Mutating a nanobody against a cyanobacterial thymidylate synthase

Target, thymidylate synthase from Cyanophyceae (possibly a single domain): MPTITALPRLYKPLIKPNQVICGTGQTAVVTGWTVRHTVAKHLQSHEYAAIGQLYSPTRGISALLRNLLANPQVRFLVLINATKEDRNAGAITCLQDFFEKGFEPGKTDTGRPCWLIRSEAPGYIDHEIAPEALQHLRQSLQIQLTPSISEAMAAVRHFAERDPL

Starting nanobody, numbered sequentially along the chain: QVQLQESGGGLVQSGGSLRLSCAASRNISSILSMGWYRQAPGNQRELVASIFGNGRIKYVDSVKGRFTISRDIAENTVYLQMNSLNPEDTAVYYCKGFYLDDDSFFVYWGKGTQVTVSS

The predicted pose of the binder on its target:
Amino acid sequence: MPTITALPRLYKPLIKPNQVICGTGQTAVVTGWTVRHTVAKHLQSHEYAAIGQLYSPTRGISALLRNLLANPQVRFLVLINATKEDRNAGAITCLQDFFEKGFEPGKTDTGRPCWLIRSEAPGYIDHEIAPEALQHLRQSLQIQLTPSISEAMAAVRHFAERDPL
Amino acid sequence: QVQLQESGGGLVQSGGSLRLSCAASRNISSILSMGWYRQAPGNQRELVASIFGNGRIKYVDSVKGRFTISRDIAENTVYLQMNSLNPEDTAVYYCKGFYLDDDSFFVYWGKGTQVTVSS
């Protein structure tokens, strides 16, 4: 059995808390068109920190990032890019690009200031989120993109076997 | 307002060891990271080691294997064990804290502690 050096910490979403399934583990799971409850029923609540859905690269990323910032115990982020709808929307790939390629100042399609994700798809992050906080997320999380539910479940369980730091 | 209190600096011979400590003056609702930076005369302040709220650790390459960062979560304290010191490690060492407090982000710096490694 892994050794636990601190009490399990329940994930506490600040933004849209009724849209996130919360657990006590160290891995946040981002799904898209695959319904979050379908993902959750394959896992125990101690195996994940959160399961939430992301449909759009221009909407929803800021809420996800604010929730991650409020839950600094999260170590791993498993991204599920499993359906044609996910691939067509590009939200999951854009989120991956935020972590891998970063962001720059820019404007939304309506001219409002934002952080633009360095991605082929337009992805927006609220300008009010400090760039130091965005860089913190990029430095602190280990990201794994998965193309199927079965691969995502394997990744989540693998990360759940890691001892807490 | 949070204050970071550093201790443990001083003069040590090459090959020696020092242990730095840094404690926050009050509880903070969410610690994103804590760490150590250093600045030698004529140089920019550089990262030495950082520990994130999730326990992930980063080191600059020049200290890997010699320095160890650790934390006491209950006391909001971070430590830097510095072994096998050499004169290039001579610098002022600063504690840095990055916190989310009442939905605002804060960066705090300690006042610094001098580490001097004699040959």
């Amino acid at each position: 059995m892994p050794t636990i050096t601190a009490l399990p910490r329940l994930y506490k979403p600040l933004i849209k808390p009724n849209q996130v399934i919360c657990g006590t583990g160290q891995t946040a799971v981002v799904t898209g068109w695959t319904v979050r409850h379908t993902v959750a029923k394959h896992l125990q609540s101690h195996e994940y920190a959160a399961i939430g859905q992301l449909y759009s690269p221009t909407r929803g990323i800021s809420a996800l990032l604010r929730n991650l910032l409020a839950n600094p115990q999260v170590r791993f982020l498993v991204l599920i890019n499993a359906t044609k709808e996910d691939r067509n929307a590009g939200a999951i790939t854009c989120l991956q690009d935020f972590f891998e390629k970063g962001f720059e100042p820019g404007k939304t399609d309506t001219g409002r200031p934002c952080w633009l994700i360095r991605s082929e798809a337009p992805g927006y992050i609220d300008h009010e989120i400090a760039p130091e906080a965005l860089q913190h997320l990029r430095q602190s999380l280990q990201i794994q993109l998965t193309p199927s539910i079965s691969e995502a479940m394997a990744a989540v369980r693998h990360f759940a076997e890691r001892d807490p730091l | 307002q949070v204050q970071l209190q550093e201790s443990g600096g001083g003069l040590v011979q090459s090959g020696g060891s020092l242990r730095l400590s840094c404690a926050a003056s009050r509880n903070i609702s969410s610690i994103l990271s804590m760490g150590w930076y250093r600045q030698a005369p004529g140089n920019q302040r550089e990262l030495v080691a950082s520990i994130f709220g999730n326990g992930r650790i980063k080191y600059v390459d020049s200290v890997k294997g010699r320095f160890t960062i650790s934390r006491d979560i209950a006391e909001n304290t971070v430590y830097l064990q510095m072994n096998s010191l050499n004169p290039e490690d001579t610098a002022v060492y600063y504690c840095k804290g990055f916190y989310l407090d009442d939905d605002s982000f804060f960066v705090y710096w300690g006042k610094g502690t001098q580490v001097t490694v004699s040959s």

All structures and effects on binding described here came from computational prediction, not from experiment.

1. The first mutant changed binder Asn54 to Val and Phe98 to Tyr. Asn54, in CDR2, lay against target Gln73, Val74 and Arg75 and hydrogen-bonded to the backbone of Pro72, Val74 and Ser140. Phe98, in CDR3, rested on target Glu132, Ala133 and His136. Predicted affinity fell sharply relative to the starting design, which remained the reference. The mutant could not be placed reliably on the target. Valine cannot make side-chain hydrogen bonds, but either mutation could have been responsible.

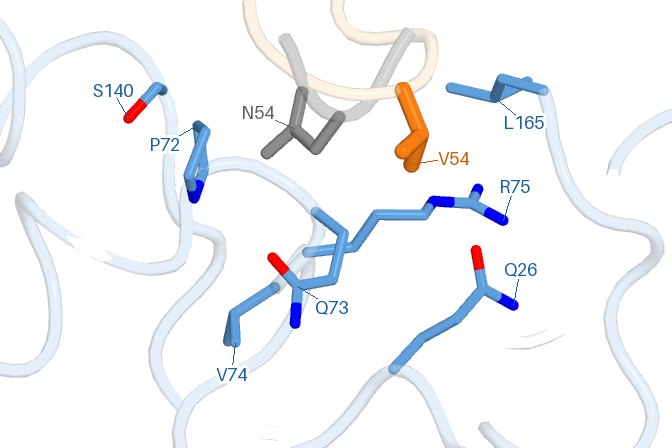
Asn54 to Val, overlaid on the reference pose near target Pro72 to Arg75 and Ser140, with the old side chain gray, the new one orange and target residues blue. Each close-up shows one of several predicted models, with close polar atoms joined by dashes; the text counts only contacts that most of the models share.

2. Next, binder Phe98 to Tyr was tested alone, altering the ring that lay on the target helix at Glu132, Ala133 and His136. It was predicted to destabilize the complex severely, and again no dependable binding mode emerged. The added hydroxyl was enough, perhaps because it crowded the site or was costly to bury.

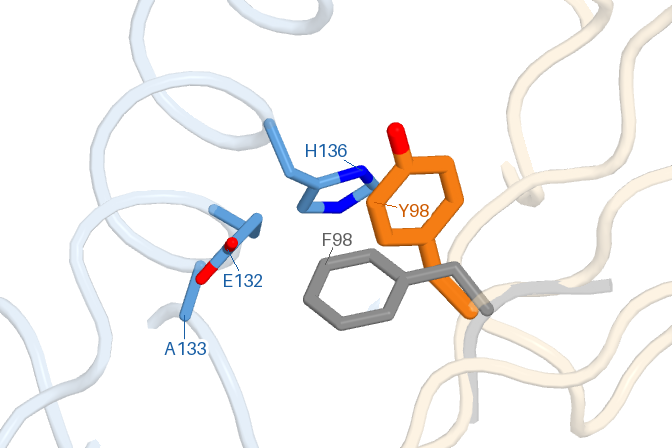
Phe98 to Tyr with target Glu132, Ala133 and His136.

3. In CDR1, binder Ser33 only grazed target His136. Changing Ser33 to Ile was predicted to be strongly deleterious, leaving the nanobody's position uncertain. So faint a contact does not explain the loss, although a branched, nonpolar side chain may have disturbed the loop.

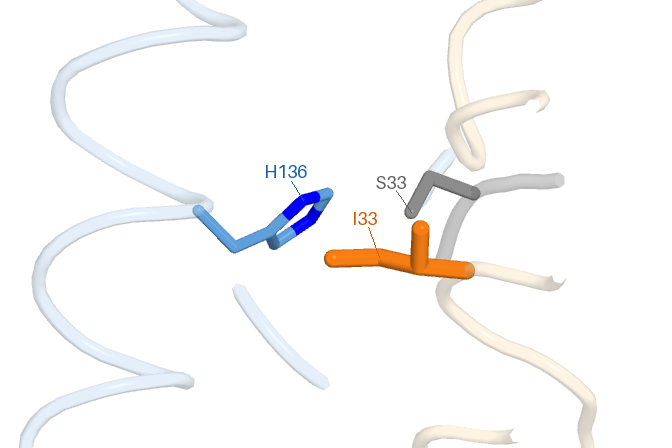
Ser33 to Ile beside target His136.

4. Another CDR1 mutation, Ser30 to Ile, replaced a residue in marginal contact with target Arg9, Leu69, Ala70 and Pro72. Predicted affinity rose, and this mutant became the reference. Ile30 settled against target Ala70 and Pro72, while binder Leu32 gave up its contact with that proline. The larger aliphatic side chain probably covered this nonpolar patch at the end of a helix better than serine could.

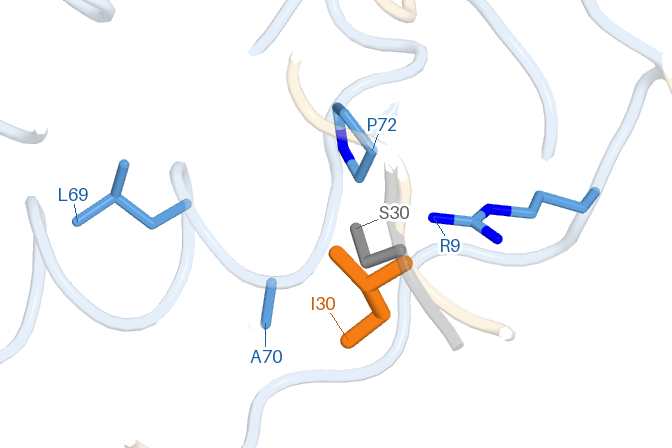
Ser30 to Ile among target Arg9, Leu69, Ala70 and Pro72.

5. This mutant combined binder Phe52 to Tyr with Phe98 to Tyr. The CDR2 ring of Phe52 lay on target His136, Gln139 and Ser140, and Phe98 on Glu132, Ala133 and His136. The pair was predicted to destabilize the complex greatly. Both tyrosines kept those contacts and added hydrogen bonds, Tyr52 to target Gln139 and Tyr98 to the backbone of Ala133. A new hydrogen bond need not repay the cost of stripping water from its partners. Tyr98 had already done poorly alone, so the effect of Tyr52 remained unclear.

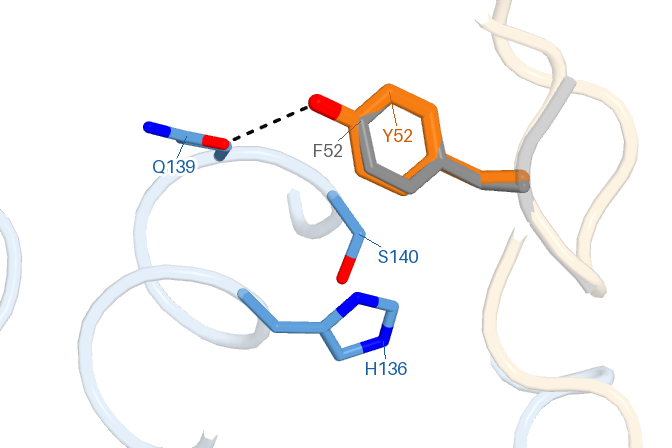
Phe52 to Tyr with target His136, Gln139 and Ser140.

6. Binder Ser104, in CDR3, had no persistent contact with the target. The mutation Ser104 to Lys was predicted to be neutral, and the reference was kept. The lysine found no lasting partner either, presumably leaving its charge in solvent.

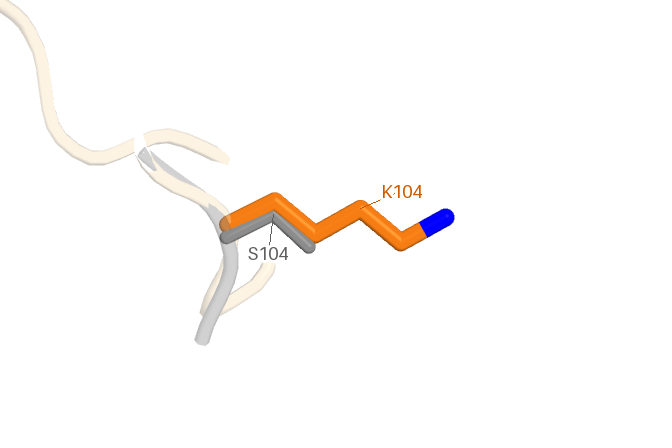
Ser104 to Lys, with no target residue near enough to draw.

7. Binder Leu32 to Ile was paired with Phe98 to Leu. Leu32 had touched target Leu69 and His136, and Phe98 had covered Glu132, Ala133 and His136. Predicted affinity fell. Ile32 kept the same partners, but Leu98 no longer reached target Glu132, which binder Val107 now touched, and binder Leu100 came away from target Leu69. Leucine may cover the helix less well than a flat ring, though a contribution from Ile32 could not be excluded.

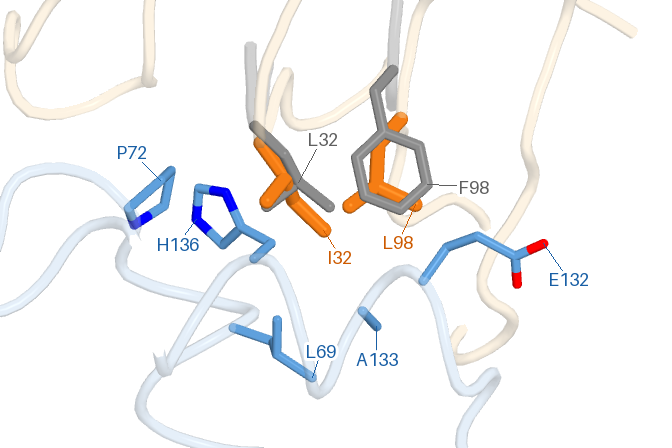
Phe98 to Leu and Leu32 to Ile with target Leu69, Pro72, Glu132, Ala133 and His136.

8. In CDR2, binder Gly53 to Pro altered a residue that just brushed target Pro72 and Gln73. The mutation was predicted to be highly deleterious, and no convincing arrangement of the complex was found. Proline restricts the backbone and removes its amide hydrogen, which may have distorted the loop immediately before Asn54.

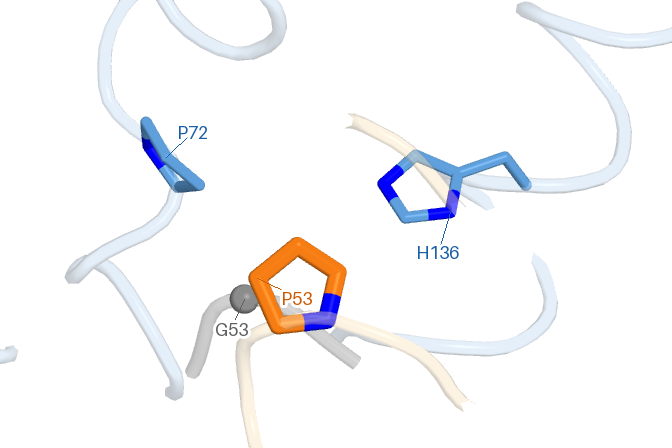
Gly53 to Pro near target Pro72 and His136.

9. Two CDR1 mutations followed, Ile31 to Pro and Ser33 to Glu, at residues that lightly touched target Pro72 and His136, respectively. Together they were predicted to destabilize the complex. Both new residues stayed at the fringe. Binder Leu32 regained target Pro72, but binder Arg56 lost its packing against target Ser140, and binder Leu100 left target Leu69. The cost may have been indirect, and could not be assigned to either mutation.

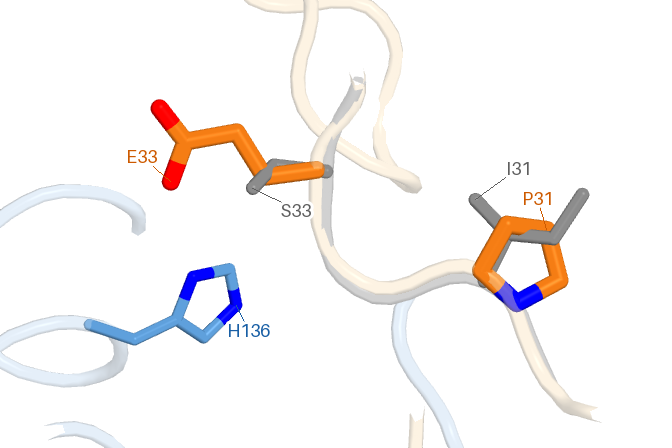
Ile31 to Pro and Ser33 to Glu, with target His136.

10. Binder Ser29 to Leu came with Phe105 to Val. Ser29, in CDR1, skimmed target Arg9, while Phe105, in CDR3, lay against Leu69, Ala130 and Ala133. The mutant was predicted to stabilize the complex, and both mutations entered the reference. Leu29 made no sustained contact, and Val105 sat on target Ala130, Glu132 and Ala133. Binder Asp103 now formed a salt bridge with target Arg66 and nestled against Glu128 and Ile129. In exchange, binder Leu32, Phe98 and Leu100 lost target Leu69, Ala133 and Ala70, respectively. The smaller valine may have let CDR3 reseat and bring the charges together, although it was never tested alone.

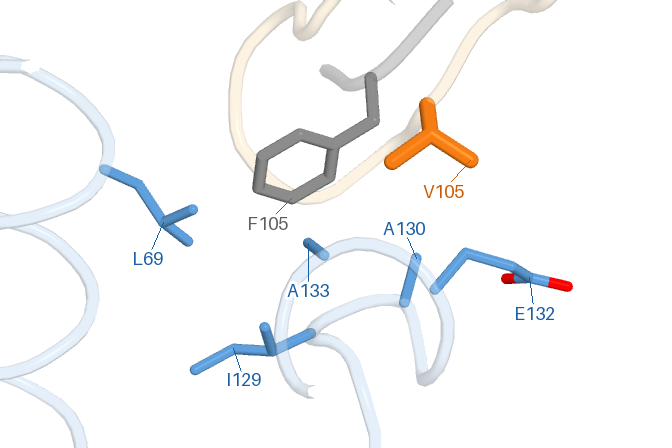
Phe105 to Val with target Leu69, Ile129, Ala130, Glu132 and Ala133.

11. The mutation Asn54 to Ala trimmed the binder side chain that lay along target Gln73 to Arg75 and hydrogen-bonded to the backbone of Val74 and Ser140. Predicted affinity fell steeply, and the nanobody had no well-defined placement. Alanine, like the earlier valine, lacks the amide needed to satisfy those backbone groups, which suggests that Asn54 anchored CDR2.

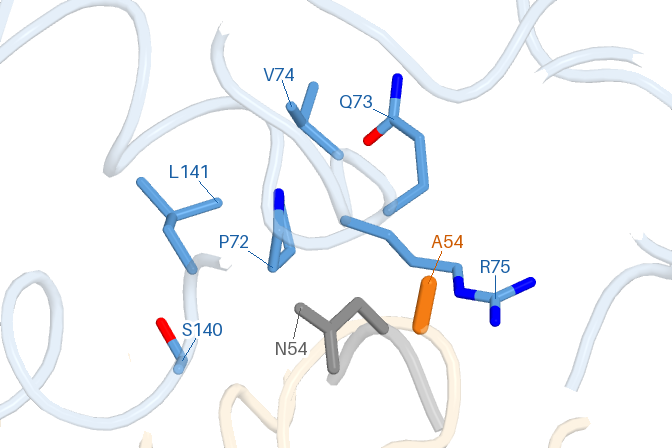
Asn54 to Ala, overlaid on the reference pose near target Pro72 to Arg75, Ser140 and Leu141.

12. Here binder Gly55 to Lys was joined by Leu100 to Ile. Gly55 was in slight contact with target Leu165, and Leu100 rested on Leu69. The combination was predicted to be severely deleterious and gave no trustworthy binding mode. Losing glycine may have strained the CDR2 turn, or isoleucine's branching may have fitted poorly in CDR3; the two could not be separated.

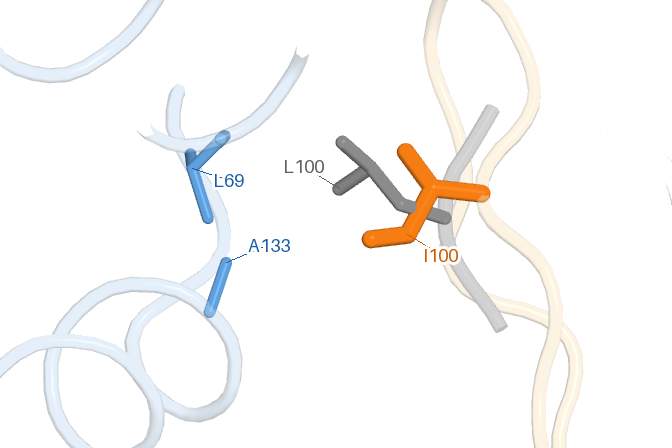
Leu100 to Ile, overlaid on the reference pose beside target Leu69 and Ala133.

13. Binder Phe52 to Ser removed the ring lying across target His136, Gln139 and Ser140. A large fall in predicted affinity followed. Ser52 scarcely reached target His136 and Ser140, and a new hydrogen bond from the backbone of binder Leu32 to His136 did not compensate. The ring's broad coverage of the helix was probably what mattered.

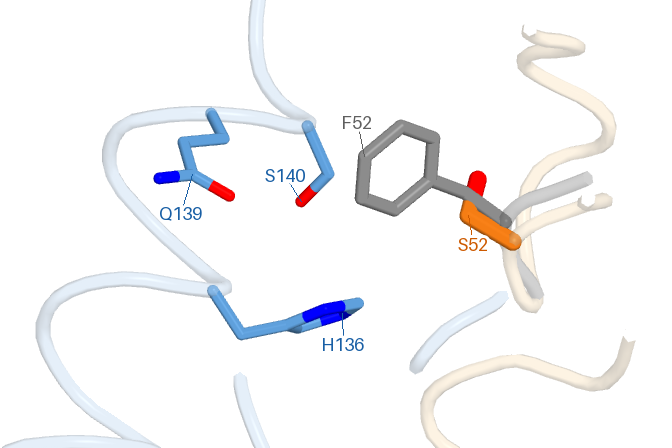
Phe52 to Ser with target His136, Gln139 and Ser140.

14. The next mutant carried binder Gly53 to Ala and Leu100 to Tyr. Gly53 had been at the edge of target Pro72 and Gln73, with Leu100 against Leu69. The pair was predicted to be beneficial and was adopted into the reference. Ala53 now pressed on target Pro72, and Tyr100 spanned target Leu69 and Ala133, on separate helices. Both plausibly buried more nonpolar surface, with alanine sparing the loop the constraints of proline, but their shares of the gain were unresolved.

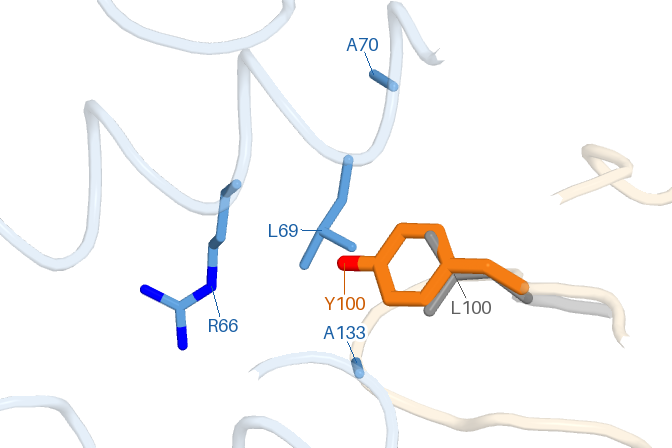
Leu100 to Tyr with target Arg66, Leu69, Ala70 and Ala133.

15. In CDR3, Tyr100 to Arg was combined with Asp103 to Thr. Tyr100 covered target Leu69 and Ala133, while Asp103 paired with target Arg66, touched Glu128 and Ile129, and shared a main-chain hydrogen bond with Ala130. Predicted affinity fell. The nanobody shifted, and Thr103 held no stable contact. Arg100 lay on target Leu69 and Ala70 and hydrogen-bonded to the Leu69 backbone. Binder Leu32 and Phe98 recovered target Pro72 and Ala133, respectively, but binder Val105 lost Glu132. Removing the salt bridge while adding positive charge near target Arg66 was a likely cause, though neither mutation was isolated.

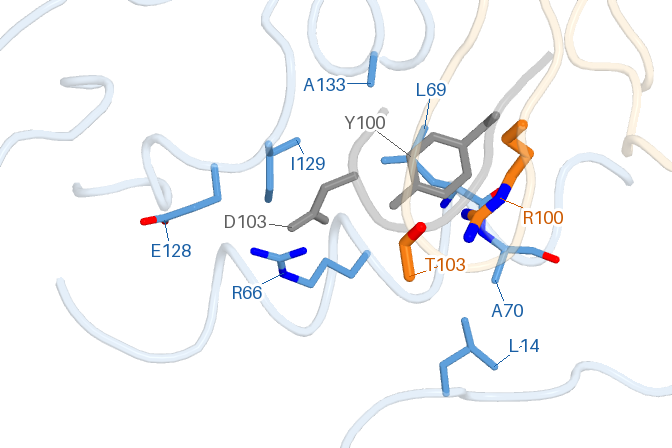
Tyr100 to Arg and Asp103 to Thr with target Arg66, Leu69, Ala70, Glu128, Ile129 and Ala133.

16. Binder Ile31 to Pro was then made alone, at a residue only glancing against target Pro72. It was predicted to destabilize the complex substantially. Pro31 had no regular target contact, while binder Leu32 moved onto target Pro72. The contacts explain little, but proline may have reshaped CDR1. The milder loss alongside Glu33 had come on a different reference, so it did not show that glutamate helped.

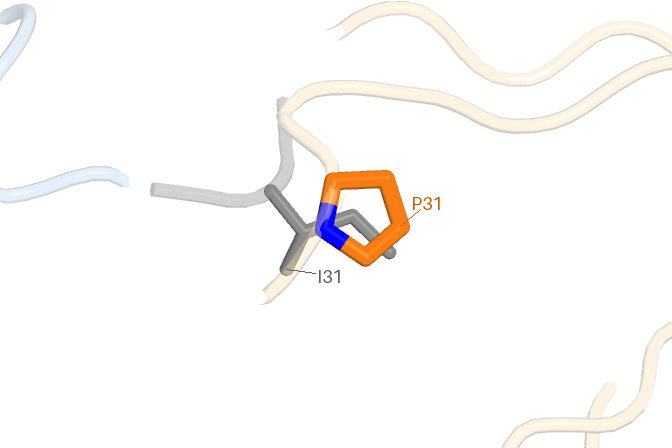
Ile31 to Pro, with no target residue within drawing range.

17. This mutant changed binder Ile30 to Asn and Phe52 to Tyr. Ile30 sat on target Ala70 and Pro72, and Phe52 on His136, Gln139 and Ser140. The combination was predicted to be deleterious, so the reference stood. Asn30 left the nonpolar patch and hydrogen-bonded to target Arg9, which binder Leu29 also engaged, while binder Leu32 took up target Pro72. Tyr52 kept its packing and again hydrogen-bonded to target Gln139. Losing the isoleucine would fit its earlier advantage over serine, but Tyr52 may also have contributed.

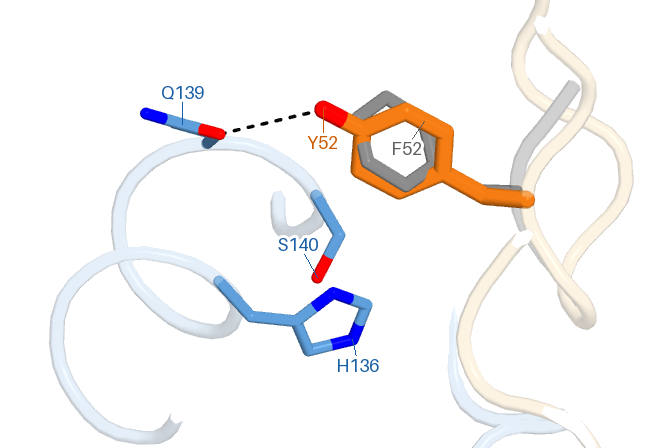
Phe52 to Tyr beside target His136, Gln139 and Ser140.

The best design was mutant 14, carrying Ser29 to Leu, Ser30 to Ile, Gly53 to Ala, Leu100 to Tyr and Phe105 to Val. Its interface was confidently modelled, and its predicted affinity was far above that of the starting nanobody.

Final sequence: QVQLQESGGGLVQSGGSLRLSCAASRNILIILSMGWYRQAPGNQRELVASIFANGRIKYVDSVKGRFTISRDIAENTVYLQMNSLNPEDTAVYYCKGFYYDDDSVFVYWGKGTQVTVSS

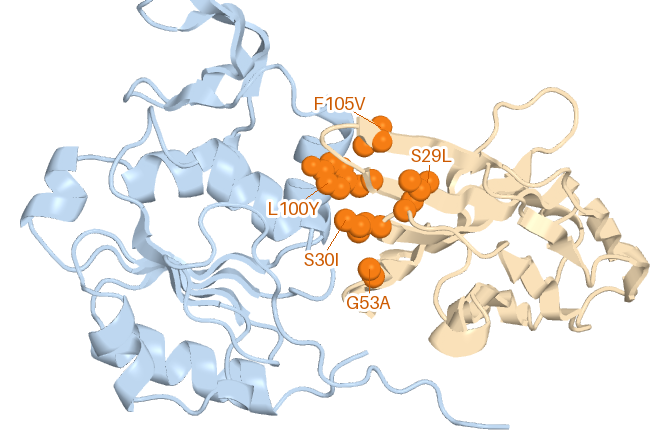
The final complex, with the target pale blue, the binder pale orange and the side chains that differ from the start as orange spheres.

Overall, the predictions favored nonpolar coverage of the target, with a polar anchor on either side. The target helix from Glu132 to Ser140 suited phenyl rings at binder positions 52 and 98. Target Leu69, Ala70 and Pro72 suited aliphatic side chains, with binder Ile30 the clearest gain and Leu32 reaching from Leu69 to His136. Binder Asn54 offered an amide to exposed target backbone, with Arg56 beside it on target Gln139 and Ser140, while binder Asp103 supplied a negative charge for target Arg66. A small Ala53, an aromatic Tyr100 and a compact Val105 were also favored, though each only as part of a double mutant.

The predictions argued against removing the amide at binder position 54 or the ring at 52, adding a hydroxyl at 98, placing isoleucine at 33, and putting proline at 31 or 53. Extra hydrogen bonds did not by themselves signal higher predicted affinity, and loop residues with almost no target contact were not necessarily free to change.